The target is a DUF3572 domain-containing protein from Hyphomicrobiales.

Target sequence: MNSSEETAIAILGWLANEPELLGRFLALTGTDPSSLRHAAADPGFLAGVVDFLMGHEPTLLAFCAATGTRPEDVVRAHAVLSGPDNPGDF

Starting minibinder sequence: GYEEVVREARRVIRYEEPFLDEEEARGLRRLLRALERHYERLREAERAGAPEPVLRRLRRLILEIALAIHLVAFAGPPERGERFFEIIRRQAAQ

All structures and binding effects described here are computed predictions, not measurements.

The first mutant carries two replacements in binder helix 3, E64L and L67S. Per the model, the pair probably boosts affinity greatly over the starting design. L64 lies against target A10, W14 and T67, as the glutamate did, but gives up a hydrogen bond to the W14 backbone. Leucine plausibly suits this largely nonpolar patch because it buries no charge. S67 stays against target G13 and adds a hydrogen bond to target N17. Neither replacement can take the credit alone, and both pass into the current lead.

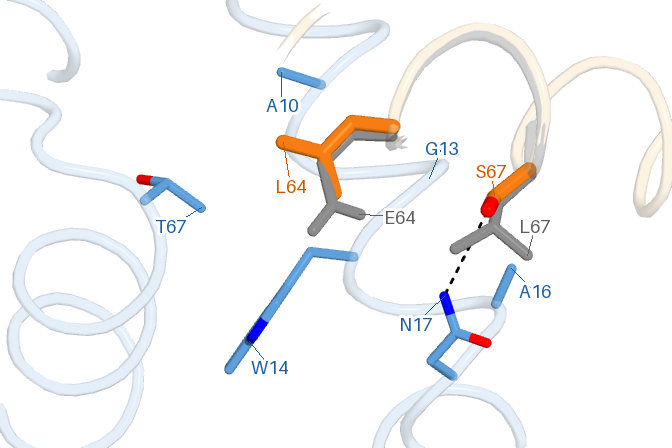
E64L and L67S near target A10, G13, W14, N17 and T67, with old side chains gray, new ones orange and target residues blue. Here and below, any dashes link polar atoms that lie close in one sampled model; the text follows the consensus of the predictions, so the two can differ.

Next comes I65A, in the same helix. In silico, this mutant's affinity improves over the current lead. The isoleucine rests on target I9, whereas alanine only grazes it. Lost contact does not itself explain a gain, though a smaller side chain may let the helices settle together more comfortably. I65A is kept.

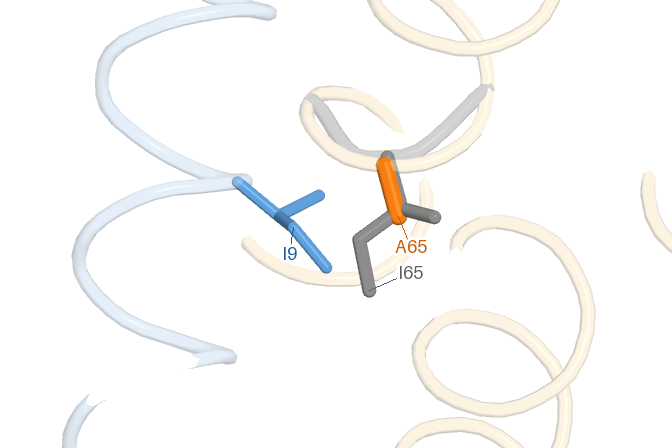
Binder replacement I65A beside target I9.

With L20E and H38Y in place, the binder is predicted to engage the target less well than the current lead does. In a binder loop, L20 leans on target R37, while E20 finds no stable partner despite its complementary charge. In helix 2, Y38 keeps the histidine's contact with target E6 and adds a hydrogen bond to its backbone. The cost could come from the lost leucine contact or from the bulkier ring, and both replacements are dropped.

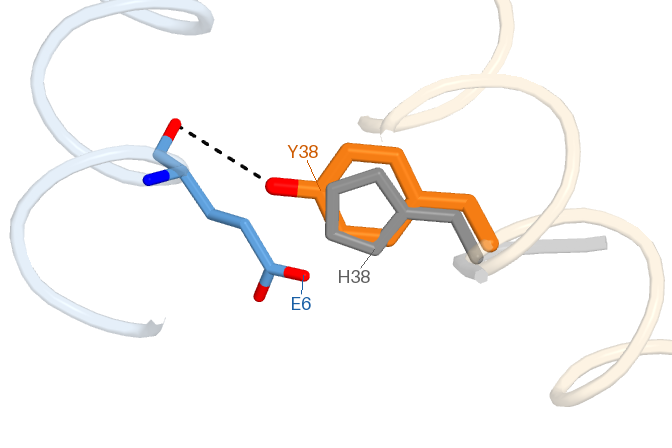
Binder replacement H38Y beside target E6.

L64P probably lowers affinity, according to the model. Leucine reaches target A10, W14 and T67, but proline reaches only A10, and binder R60 loses its hydrogen bond to the target T67 backbone. Proline also lacks the amide hydrogen that a helix needs, so it may distort helix 3 as well as cover less surface. The current lead retains L64.

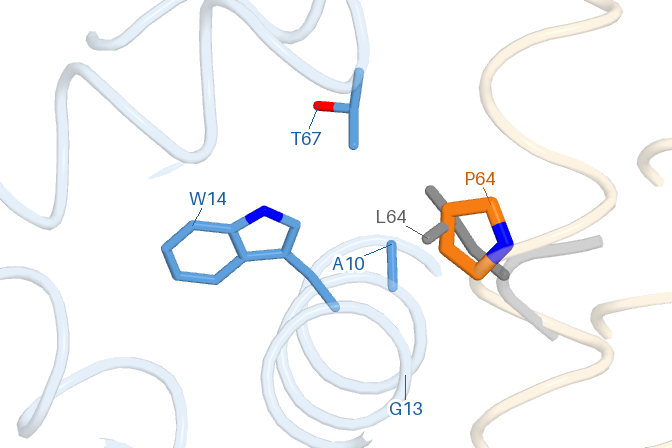
L64P with target A10, G13, W14 and T67.

The loop mutant P77N has a higher computed affinity than the current lead. Proline only brushes target R37, and asparagine has no lasting contact with the target. Elsewhere, binder L64 gains contact with target G13, and binder R80 no longer sits near the like-charged target R37, while binder D21 and E24 lose hydrogen bonds to target H38. The benefit may therefore be indirect, through a small shift in how the binder sits. P77N joins the current lead.

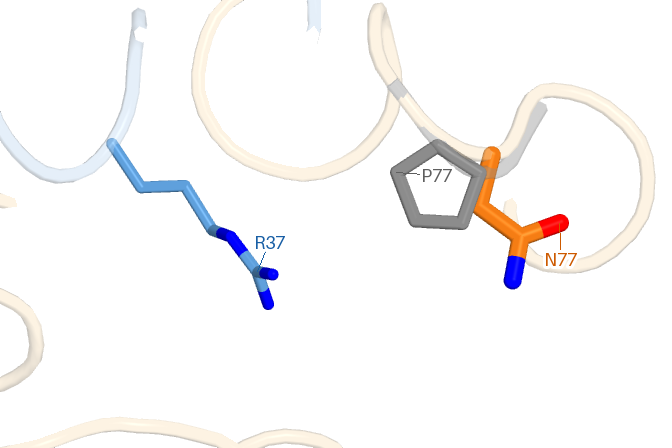
Binder replacement P77N near target R37.

With V72E in helix 3, modelled binding is far worse than for the current lead. Valine sits against target A40, and the mutant cannot be placed on the target with any confidence. A likely reason is that a longer, charged side chain is poorly tolerated on this nonpolar surface, where it would have to shed water. V72 stays.

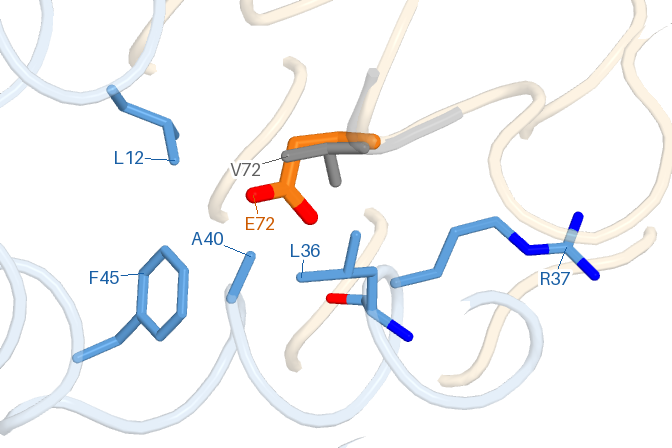
V72E laid onto the earlier design's pose, with target L12, L36, R37, A40 and F45.

The model suggests that G76A leaves affinity essentially unchanged. This loop glycine skims target P33 and S34, and the added methyl group makes a fuller contact with S34. So small an addition apparently counts for little, and it is not adopted.

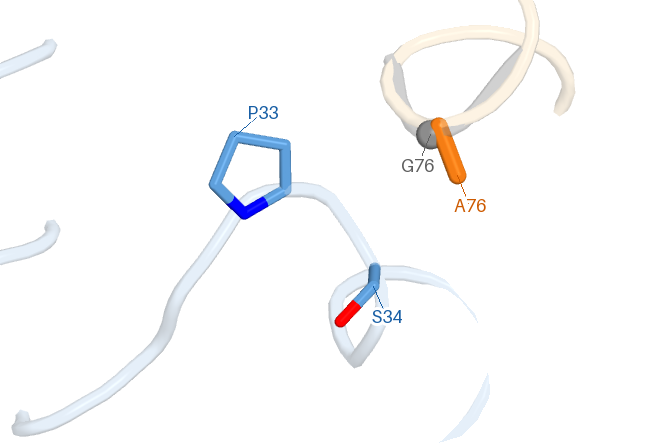
G76A beside target P33 and S34.

In silico, the E23M mutant's affinity is on par with the current lead. Glutamate and methionine at this helix 2 position both only just reach target A41. With so little contact, swapping a charged side chain for a nonpolar one presumably matters little, and E23 remains.

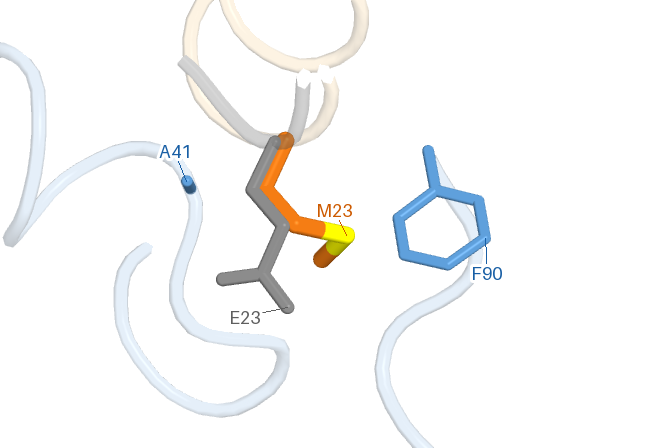
E23M with target A41 and F90.

With R30S in helix 2, the target is predicted to be engaged about as well as by the current lead. The arginine looks important: it lies against target E5 and L46, forms a salt bridge with E5 and donates a hydrogen bond to the target A40 backbone. Serine keeps none of this, so the contacts do not explain the tie. Perhaps they only just repay the cost of desolvating and immobilizing arginine. The current lead is unchanged.

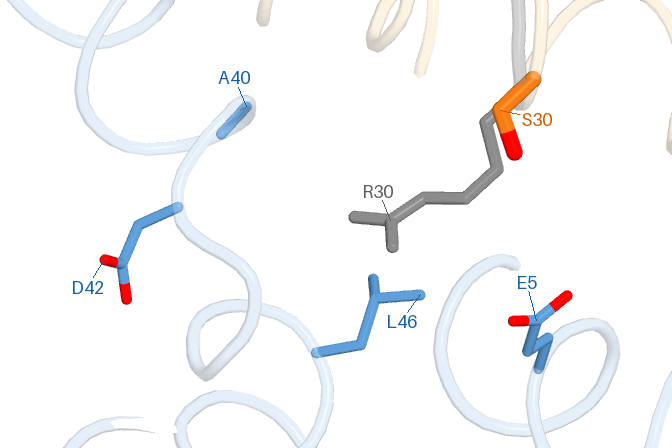
R30S with target E5, A40, D42 and L46.

Per the model, R57W and R60E together probably do not alter affinity. In helix 3, R57 hydrogen-bonds to the backbone of target T67 and G68, while R60 rests on T67 and also bonds to its backbone. W57 instead meets target N2, and E60 hardly reaches target A66 and T67. Binder L64 also loses contact with target G13 and T67. Either the lost contacts are worth little or the tryptophan compensates for them. Neither replacement is kept.

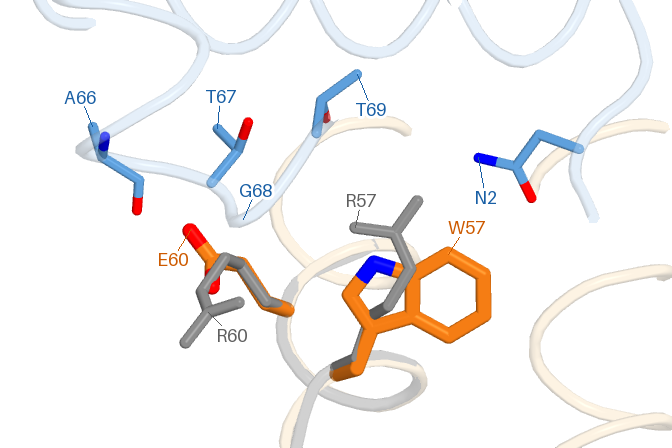
R57W and R60E with target N2, A66, T67, G68 and T69.

The mutant combining E24D and G76W roughly matches the current lead in computed affinity. In helix 2, E24 lies against target R37, whereas the shorter aspartate contacts target H38 and hydrogen-bonds to it. W76 covers target S34 and R37, and binder E23 gains contact with target A41. The loop seems to have room for a large ring, but the pair brings no net benefit and is set aside.

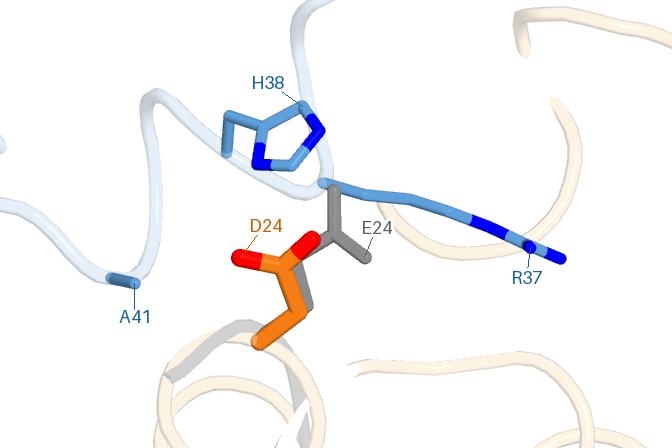
E24D with target R37, H38 and A41.

With R30F in place, predicted binding is about as good as the current lead's. Phenylalanine trades the arginine's salt bridge and hydrogen bond for a broader contact across target M1, E5, I9 and L46. Binder A34 also comes against target M1 and I9, and binder E23 against target A41. Since arginine, serine and phenylalanine all fare alike, position 30 appears to be permissive. R30 is retained.

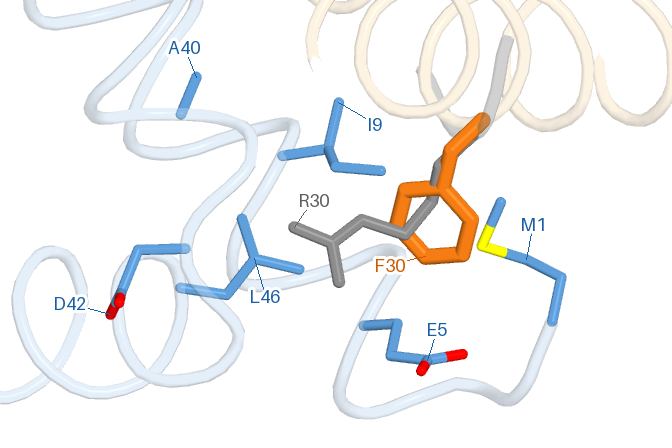
R30F with target M1, E5, I9, A40, D42 and L46.

A73S, in helix 3, probably has little effect on affinity in the model. Both side chains make only glancing contact with target R37, and the new hydroxyl picks up no hydrogen bond to the target. The current lead keeps alanine.

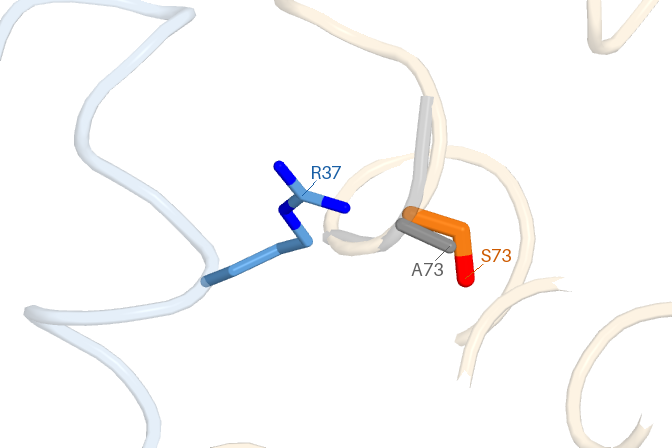
Binder replacement A73S near target R37.

Computed affinity for the S67Y mutant is level with the current lead. Serine sits over target G13, and tyrosine keeps that contact while extending to target N17. Glycine's lack of a side chain may leave space for the ring, but the added surface earns no clear advantage. S67Y is not carried forward.

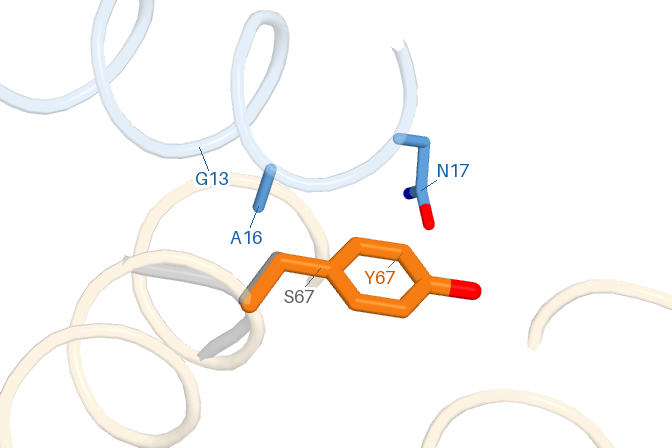
S67Y with target G13, A16 and N17.

With S67G, the binder is likewise expected to engage the target about as well as the current lead. Glycine makes only faint contact with target G13 and A16. Serine stays, although its hydroxyl is evidently dispensable, and its earlier hydrogen bond to target N17 is already absent in the current lead. This hints that E64L matters more in the first mutant, but removing L67 could also have helped.

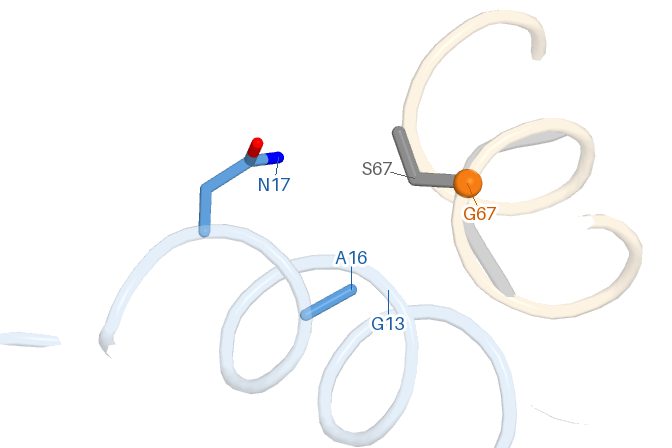
S67G with target G13, A16 and N17.

According to the model, R60S probably makes no real difference to affinity. Serine loses the arginine's contact with target T67, including the backbone hydrogen bond, and gains nothing in return. As with the R57W and R60E pair, polar contacts at the end of this target helix seem to contribute little. R60 remains.

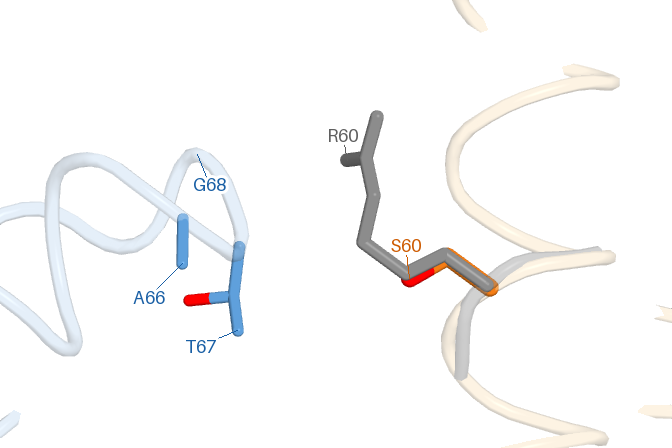
R60S with target A66, T67 and G68.

In silico, the mutant carrying L20Y and A68Y falls far below the current lead in affinity. Beforehand, L20 lies on target R37, and A68, in helix 3, fits against target L12. The mutant has no reliable bound arrangement, so its contacts are unknown. A tyrosine in a space suited to alanine could force the helices apart, but L20Y may share the blame. Both are rejected.

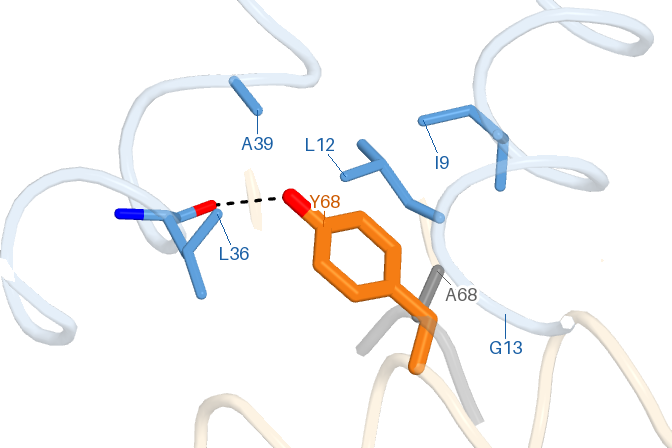
A68Y with target I9, L12, G13, L36 and A39.

With E24Q in place, the modelled grip on the target is much the same as the current lead's. Glutamine stays against target R37 and adds a hydrogen bond to target H38. Neither that bond nor the negative charge at position 24 appears decisive, and E24 is kept.

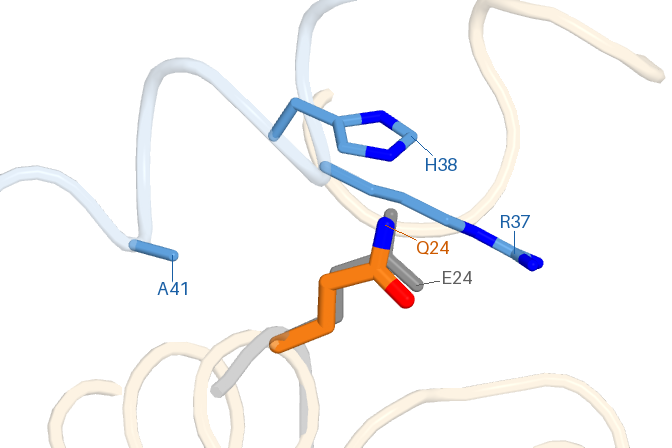
E24Q with target R37, H38 and A41.

Per the model, the loop replacements A50G and G76D probably leave affinity where it is. Position 50 has no persistent target contact with either residue. D76 settles against target P33 and S34 and forms a salt bridge with target R37. Meanwhile, binder L20 loses its contact with that arginine, and binder L64 its contact with target G13. Gains and losses may cancel, and the pair is not adopted.

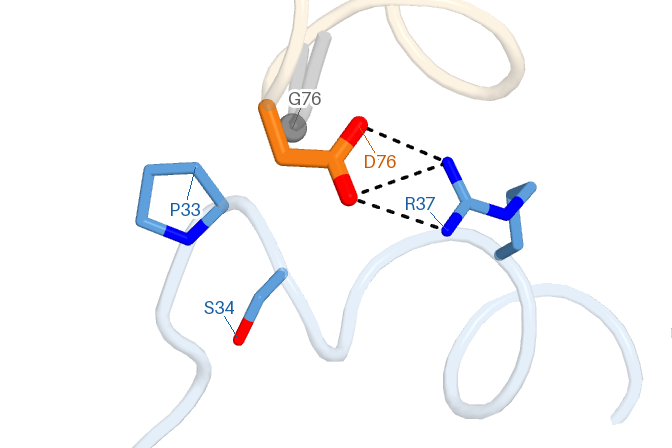
G76D with target P33, S34 and R37.

The best design overall carries E64L, L67S, I65A and P77N. It is predicted to bind far better than the starting design, and its interface is modelled with confidence.

Final sequence: GYEEVVREARRVIRYEEPFLDEEEARGLRRLLRALERHYERLREAERAGAPEPVLRRLRRLILLAASAIHLVAFAGNPERGERFFEIIRRQAAQ

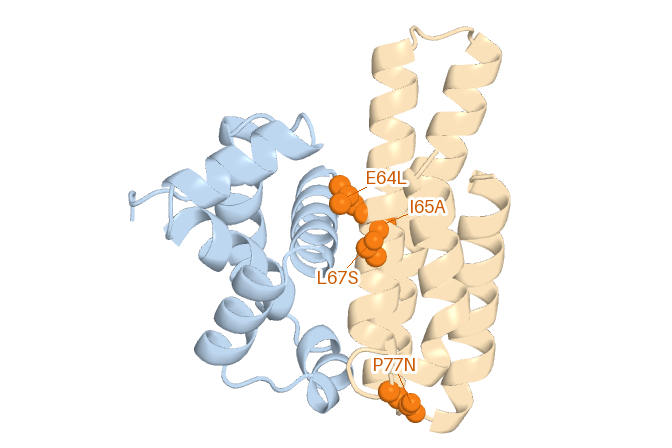
The whole final complex, with the target pale blue, the binder pale orange and the side chains that differ from the start as orange spheres.

For this target, the predictions favor a closely fitting, largely nonpolar face on binder helix 3. Leucine at 64 covers target A10, G13, W14 and T67, alanine is preferred to isoleucine at 65, and valine at 72 meets target A40. Position 68, against target L12, probably needs to stay small, although it is changed only alongside position 20. Binder L71 spans target L12, A16, L22 and L36 and looks central, but no mutant tests it. Outside the helix, asparagine is favored over proline at 77, and leucine is the cautious choice at 20, since both double mutants that replace it fare worse.

The predictions are largely indifferent to the replacements tried at binder positions 23, 24, 30, 57, 60, 73 and 76, and serine, glycine and tyrosine serve about equally at 67. Extra hydrogen bonds or salt bridges at these tolerant sites bring no clear predicted gain on top of the final design. The changes to avoid are proline at 64, a charge such as glutamate at 72 and, probably, a bulky ring at 68.